The calponin-homology domain of Arabidopsis thaliana fimbrin-3 poses a mixed chemical problem. At this site, helices and loops present acidic, polar and hydrophobic groups side by side, and a binder must make up for the water it displaces from the polar ones.

Target sequence: QSEKGSFVLHINRYLGDDPFLKQFLPLDPDSNDLYELVKDGVLLCKLINIAVPGTIDERAINTKRVLNPWERNENHTLCLNSAKAVGCSVVNIGTQDLAEGRPHLVLGLISQLIKIQL

Starting nanobody sequence: QLQLVESGGGLVQPGGSLRLSCEASGFDFSASNMYWYRQAPGKQRELVAFIDPGGGTYYADSVKGRFTISRDNAKNTVYLQMNSLRPEDTAIYYCVTIGARDGRYGKYWGKGTPVTVSS

Predicted structure:
């Protein structure tokens, strides 16, 4: 089972009932849909709150239907700042990398968050 | 703890200039994005400009070429230089950052500084 596939199954399990994300879940673990879903920053912010409950004020996450690049940037800024605070290494990850859904950087961050959770 | 205090607003004639300041404390200013938002009467808050830690800037189309955002990390201060002001720039201007208060990460707003552009 691929590393990406196991992360997708984890996301489906723990975020499948999230009021906003449930419309996009479950993801197919054999597809690349994970990398598209992370681009607006909502998934990663919510995964941080799964890993360490209460870390991000949910009201600060931009969750409207269509986000412009700067609203996405705000979500990714929130993600990277809070991920660093809970113990993730994010020194090589910028907000643009997450906005582009760059696979190695996305998977690296998700791996760290799952490890913190479990 | 996290605090943002705006100043420099006032009454100015069309075509005039103002410089807004925002003094920040209680967080790592030099590592933070800093934002200016505004809210005109009866309208929703809108992003005006932001500056990242490396000095990269963004401007709303309505202010490009007239407004300049800058920062002084030694003074923990972000500025908005507003030139060629128009009546539609009338708003309360807010300094904003993404950070933590009591360990909770969110978007935090100053109290705002009012700007009125009228003859």
């Amino acid at each position: 089972q691929s590393e990406k596939g196991s992360f997708v199954l984890h996301i489906n399990r723990y975020l499948g009932d999230d009021p906003f994300l449930k419309q996009f879940l479950p993801l197919d673990p054999d597809s690349n849909d994970l990398y598209e879903l992370v681009k607006d920053g909502v998934l990663l912010c919510k995964l941080i709150n799964i890993a360490v409950p209460g870390t991000i004020d949910e009201r600060a996450i931009n969750t409207k239907r269509v986000l412009n690049p700067w609203e996405r940037n705000e979500n990714h800024t929130l993600c990277l700042n809070s991920a660093k605070a809970v113990g993730c290494s994010v020194v090589n990850i910028g907000t643009q990398d997450l906005a582009e859904g760059r696979p190695h950087l996305v998977l690296g961050l998700i791996s760290q968050l799952i490890k913190i959770q479990l | 703890q996290l605090q943002l205090v705006e100043s420099g607003g006032g009454l100015v004639q069309p075509g005039g200039s103002l410089r807004l300041s925002c003094e920040a404390s209680g967080f790592d200013f030099s590592a933070s994005n800093m934002y200016w938002y505004r809210q005109a009467p009866g309208k929703q808050r809108e992003l005006v400009a932001f500056i990242d830690p490396g000095g990269g800037t963004y401007y709303a189309d309505s202010v490009k070429g007239r407004f300049t955002i800058s920062r002084d990390n030694a003074k923990n201060t972000v500025y908005l230089q507003m030139n060629s002001l128009r009546p539609e720039d009338t708003a309360i201007y807010y300094c904003v950052t993404i950070g933590a208060r009591d360990g909770r990460y969110g978007k935090y707003w100053g109290k705002g500084t009012p700007v009125t552009v009228s003859s």

All structures and binding effects here come from computation, not experiment. Residues are numbered sequentially along each chain, not by an antibody scheme. The starting nanobody is the first running best.

## Design 1

Problem: Binder Arg104, in CDR3, lies against target Asp57 and forms a salt bridge with it. What follows from changing arginine 104 to asparagine?

Solution: A large predicted loss follows, and no reliable bound structure emerges. Asparagine has neither the charge nor the long hydrocarbon stem of arginine, and either could matter here. Arg104 stays.

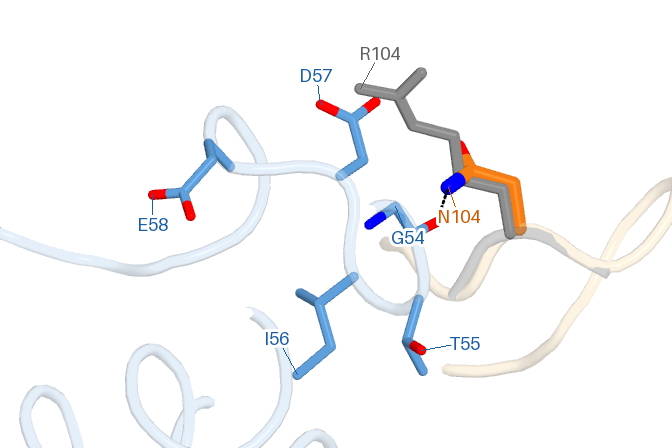
Arginine 104 (gray) to asparagine (orange), with target residues Gly54 through Glu58 in blue. The close-ups each come from a single predicted structure, whose polar contacts are dashed; the text follows the consensus of the predictions, so the two can differ.

## Design 2

Problem: Binder Asn33, in CDR1, hydrogen-bonds to target Thr77, while Ile98, in CDR3, rests on target Glu74, Thr77 and Leu78. What do asparagine 33 to leucine and isoleucine 98 to methionine do together?

Solution: The predicted effect is strongly negative, and the binder cannot be placed with confidence. Leucine cannot make the hydrogen bond, and flexible methionine may fit the helix less well, but their effects cannot be separated.

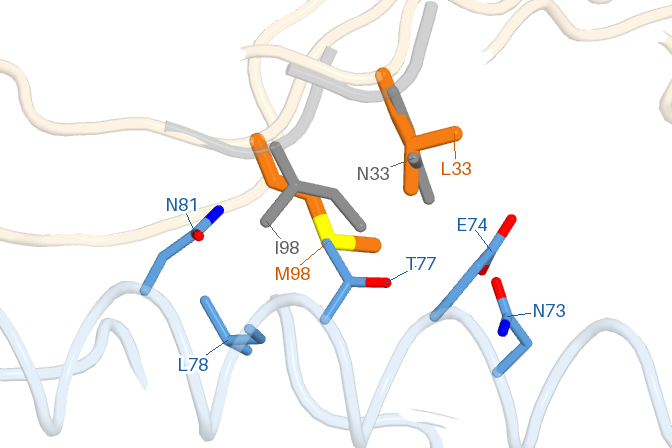
Asparagine 33 to leucine and isoleucine 98 to methionine, near target Glu74, Thr77 and Leu78.

## Design 3

Problem: In CDR3, binder Tyr105 makes backbone-to-backbone hydrogen bonds with target Thr55 and Asp57 and nestles against Thr55, Ile56, Asn81, Ser82 and Ala85. Its neighbor Gly106 grazes target Asp57, Ala60 and Leu78. How do tyrosine 105 to phenylalanine and glycine 106 to arginine fare?

Solution: They bring a large predicted loss and leave the binding geometry uncertain. Arginine may be too bulky for glycine's place, though removing the tyrosine hydroxyl could also contribute.

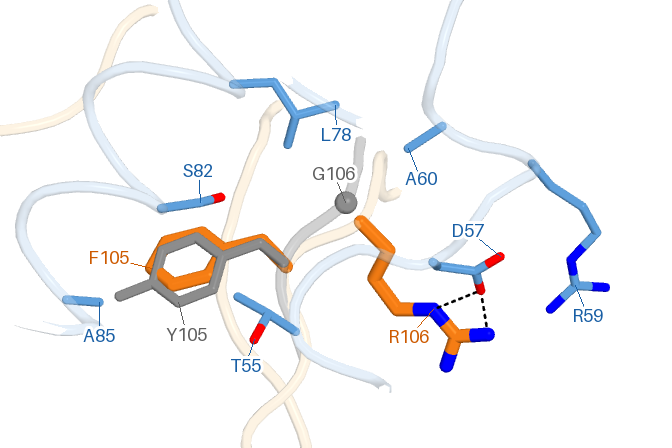
Tyrosine 105 to phenylalanine and glycine 106 to arginine, near target Thr55, Asp57, Ala60 and Leu78.

## Design 4

Problem: Binder Asn33 bonds to target Thr77, and binder Gly106 skims Asp57, Ala60 and Leu78. What happens with asparagine 33 to serine plus glycine 106 to glutamate?

Solution: The predicted loss is large, with no dependable model of the complex. Glutamate may crowd the target and repel Asp57, while serine may fall short of Thr77. The starting design remains the running best.

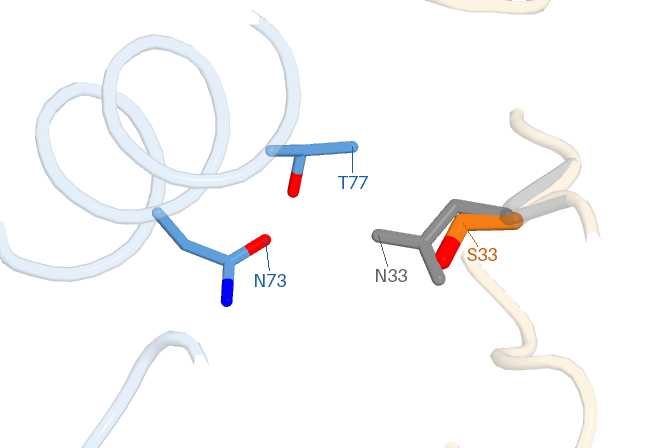
Asparagine 33 to serine, overlaid on the earlier design's pose, with target Asn73 and Thr77.

## Design 5

Problem: Binder Tyr58, in CDR2, leans on target Trp70 and hydrogen-bonds to it. What is the effect of tyrosine 58 to threonine?

Solution: The predicted effect is positive, and this becomes the running best. Thr58 only brushes Trp70, but binder framework residue Leu47 now meets that ring. The smaller side chain may let Trp70 settle against a different hydrophobic surface, outweighing the lost bond.

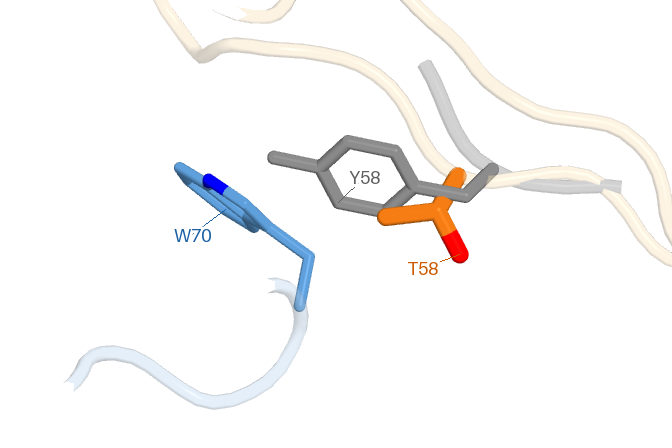
Tyrosine 58 to threonine, beside target Trp70.

## Design 6

Problem: Binder Ile98 covers target Glu74, Thr77 and Leu78, and Lys107, also in CDR3, forms a salt bridge with Glu74. What comes of isoleucine 98 to threonine with lysine 107 to leucine?

Solution: The pair gives a large predicted loss and no trustworthy placement. It shrinks a hydrophobic contact and removes a charge partner for Glu74, either of which could be responsible.

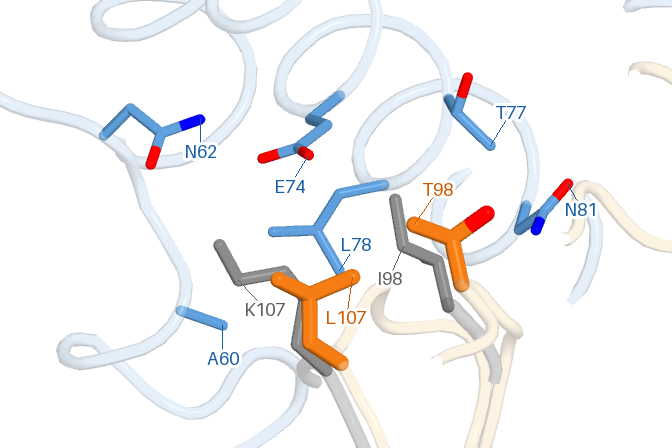
Isoleucine 98 to threonine and lysine 107 to leucine, overlaid on the earlier pose, with target Asn62, Glu74, Thr77 and Leu78.

## Design 7

Problem: In the running best, binder Gly106 lightly touches target Ala60 and Leu78. How does glycine 106 to isoleucine fare?

Solution: Its predicted effect is sharply negative, and the bound arrangement is unresolved. Although both target neighbors are hydrophobic, there is probably too little room for a bulky, branched side chain. Gly106 stays.

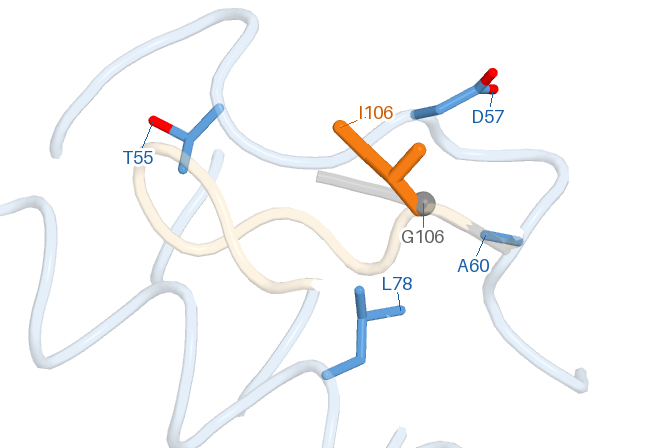
Glycine 106 to isoleucine, overlaid on the earlier pose, with target Asp57, Ala60 and Leu78.

## Design 8

Problem: Binder Arg104 now rests against target Asp57 without a salt bridge. What does arginine 104 to isoleucine do?

Solution: It yields a predicted gain, so Ile104 joins Thr58 in the running best. Isoleucine keeps the contact with Asp57. This suggests that the position needs nonpolar surface more than charge, and isoleucine supplies that surface with less flexibility to lose on binding.

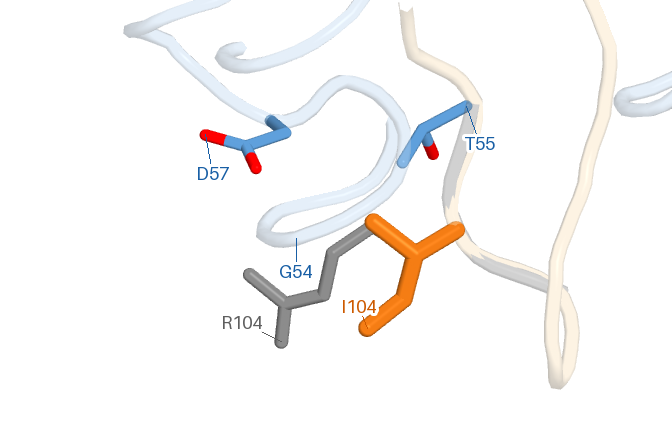
Arginine 104 to isoleucine, with target Gly54, Thr55 and Asp57.

## Design 9

Problem: Binder Tyr35, in CDR1, lies against target Glu74. What results from tyrosine 35 to lysine?

Solution: The result is a large predicted loss. Lys35 keeps the contact and adds a salt bridge to Glu74, while binder Tyr105 stops packing against target Thr55. The new ion pair may not repay the cost of stripping water from lysine and giving up the ring. Tyr35 stays.

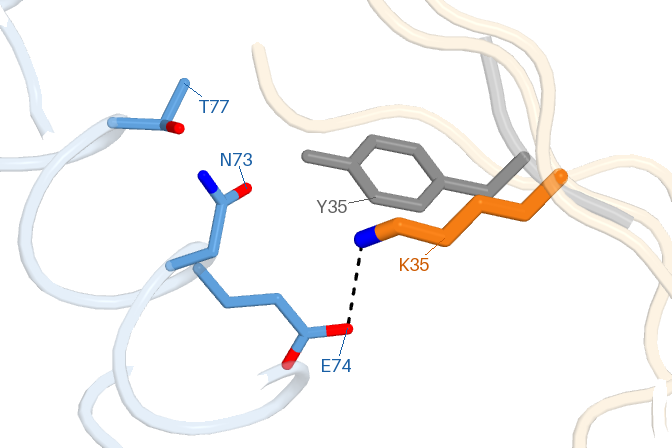
Tyrosine 35 to lysine, with target Asn73, Glu74 and Thr77.

## Design 10

Problem: Binder Gly103, in CDR3, just reaches target Thr55. What is the effect of glycine 103 to asparagine?

Solution: The predicted effect is roughly neutral. Asn103 makes the same marginal contact, so its side chain probably adds little to the interface. The running best keeps glycine.

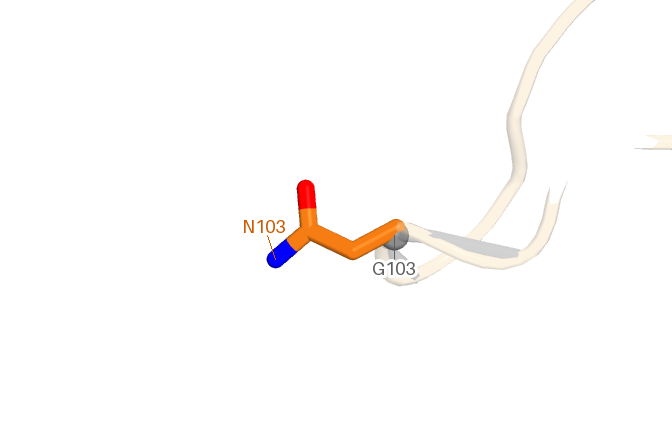
Glycine 103 to asparagine, with no target residue near enough to draw.

## Design 11

Problem: Binder Gly106 sits in glancing contact with target Ala60 and Leu78. What happens with glycine 106 to leucine?

Solution: The substitution causes a large predicted loss, without a credible bound model. Leucine branches farther from the backbone than isoleucine yet also does poorly, which points to bulk as the likely obstacle.

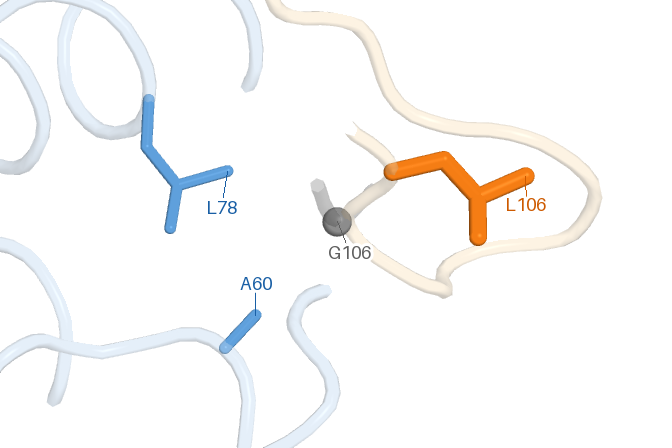
Glycine 106 to leucine, with target Ala60 and Leu78.

## Design 12

Problem: Binder Tyr105 pairs its backbone with target Thr55 and Asp57 and contacts Thr55, Ile56, Asn81, Ser82 and Ala85. How does tyrosine 105 to lysine fare?

Solution: The predicted effect is strongly negative, and the binder's position becomes uncertain. Lysine has the same backbone groups, but its thin, charged side chain probably cannot replace a ring between the target's loop and helix.

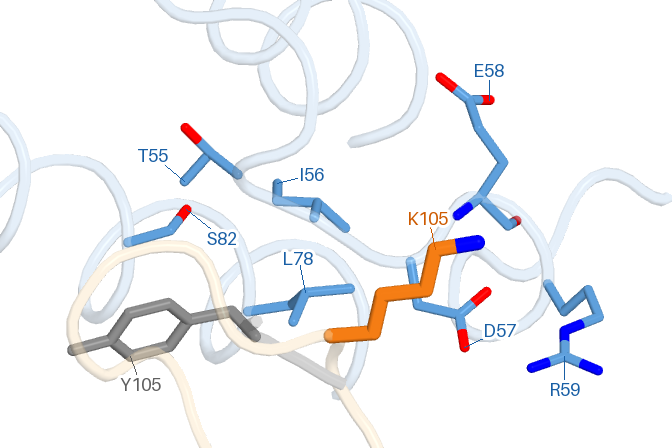
Tyrosine 105 to lysine, overlaid on the earlier pose, with target Thr55, Ile56, Asp57 and Ser82.

## Design 13

Problem: Binder Tyr35 presses against target Glu74. What follows from tyrosine 35 to arginine?

Solution: There is a large predicted loss. Arg35 trades the Glu74 contact for a hydrogen bond to target Asn73. Binder Lys107 gains a hydrogen bond to target Asn62 and packing against Glu74, while binder Tyr105 loses its packing against target Thr55. As with lysine, new polar contacts seem a poor exchange for the ring.

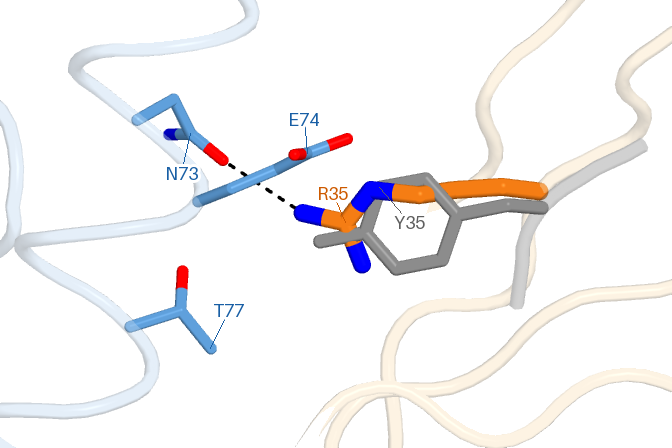
Tyrosine 35 to arginine, with target Asn73, Glu74 and Thr77.

## Design 14

Problem: Binder Ile98 sits on the target helix at Glu74, Thr77 and Leu78. What does isoleucine 98 to histidine do?

Solution: Its predicted effect is heavily negative, and no convincing complex forms in the model. A flat, polar ring probably suits the surface around Leu78 less well than a branched hydrocarbon does.

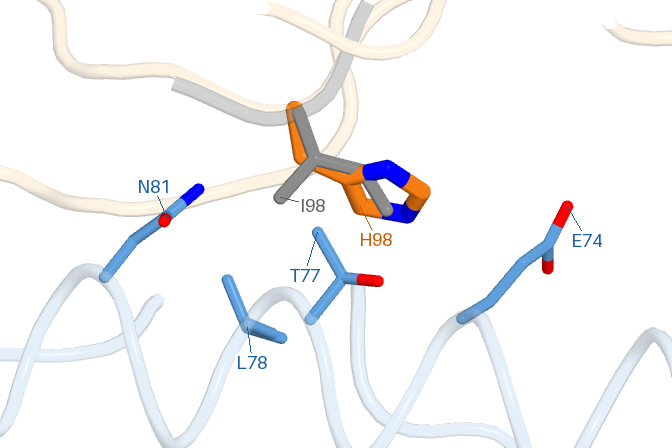
Isoleucine 98 to histidine, with target Glu74, Thr77, Leu78 and Asn81.

## Design 15

Problem: Binder Ile104 lies against target Asp57. What comes of isoleucine 104 to asparagine?

Solution: A large predicted loss results, even though Asn104 still contacts Asp57 and adds hydrogen bonds to the backbone of target Gly54 and Thr55. Those bonds may merely replace bonds to water. Asparagine trails both arginine and isoleucine, consistent with a need for hydrocarbon surface. Ile104 stays.

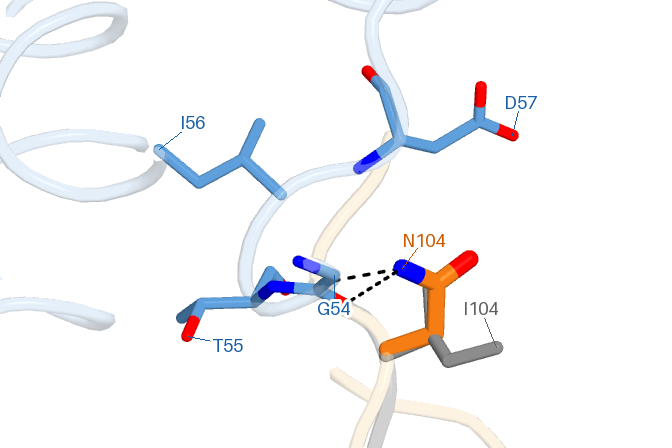
Isoleucine 104 to asparagine, with target Gly54 through Asp57.

## Design 16

Problem: Binder Tyr59, in CDR2, grazes target Trp70, while binder Tyr105 spans the target loop at Thr55 to Asp57 and the helix at Asn81, Ser82 and Ala85. How do tyrosine 59 to phenylalanine and tyrosine 105 to arginine fare?

Solution: Together they produce a large predicted loss and no reliable geometry. Removing the ring at 105 is the likelier cause, given the lysine result, but this design does not isolate it.

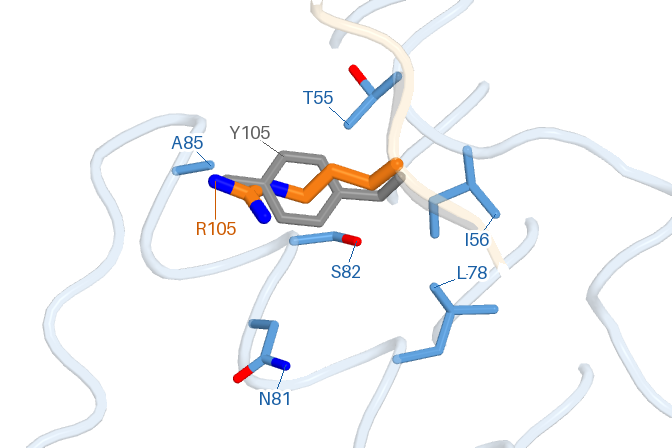
Tyrosine 105 to arginine, with target Thr55, Ile56, Asn81, Ser82 and Ala85.

## Design 17

Problem: Binder Tyr105 bonds to the backbone of target Thr55 and Asp57 and contacts Thr55, Ile56, Asn81, Ser82 and Ala85. Binder Gly106 brushes target Ala60 and Leu78. What results from tyrosine 105 to tryptophan with glycine 106 to serine?

Solution: The pair brings a predicted gain, and both substitutions enter the running best. Trp105 keeps the backbone bonds and all the packing except that with Thr55. Ser106 lies against Asp57 and hydrogen-bonds to it. Tryptophan plausibly preserves the aromatic fit while serine is small enough to add a bond without crowding, but neither can be credited alone.

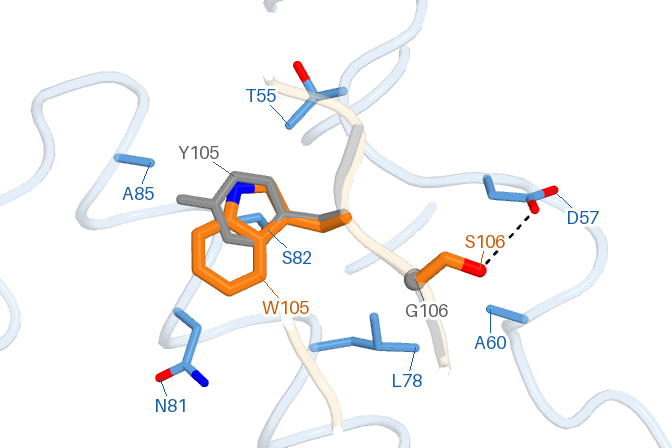
Tyrosine 105 to tryptophan and glycine 106 to serine, with target Thr55, Asp57, Asn81, Ser82 and Ala85.

## What the target wants

Design 17 is the best overall, a large predicted gain over the start. It carries tyrosine 58 to threonine, arginine 104 to isoleucine, tyrosine 105 to tryptophan and glycine 106 to serine.

Final sequence: QLQLVESGGGLVQPGGSLRLSCEASGFDFSASNMYWYRQAPGKQRELVAFIDPGGGTTYADSVKGRFTISRDNAKNTVYLQMNSLRPEDTAIYYCVTIGARDGIWSKYWGKGTPVTVSS

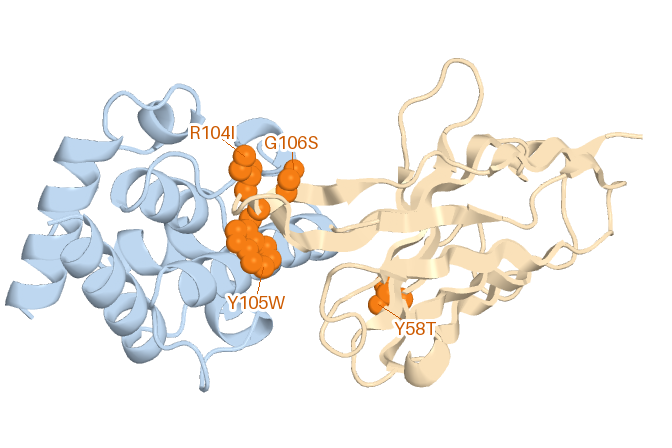
The whole final complex, with the target pale blue, the binder pale orange and side chains that differ from the start as orange spheres.

The predictions favor an interface carried largely by the binder's CDR3. Position 105 suits tyrosine or tryptophan, with its backbone bonded to the target loop and its ring near target Ile56, Asn81, Ser82 and Ala85. Position 104 prefers nonpolar isoleucine, even beside target Asp57, and 106 needs to be small: glycine, or serine alongside Trp105. Binder Ile98 supplies a branched hydrophobic contact with the helix.

Around target Glu74, the favored design keeps binder Tyr35 for packing, Tyr37 for a hydrogen bond and Lys107 for a salt bridge, with that lysine also bonding to target Asn62. At target Trp70, it uses binder Leu47 and Phe50, with the smaller threonine at 58.

The predictions disfavor bulk at binder position 106, positive side chains at 35 or 105, histidine at 98 and asparagine at 104. At this site, an added hydrogen bond or salt bridge is not expected to make up for a poorer fit.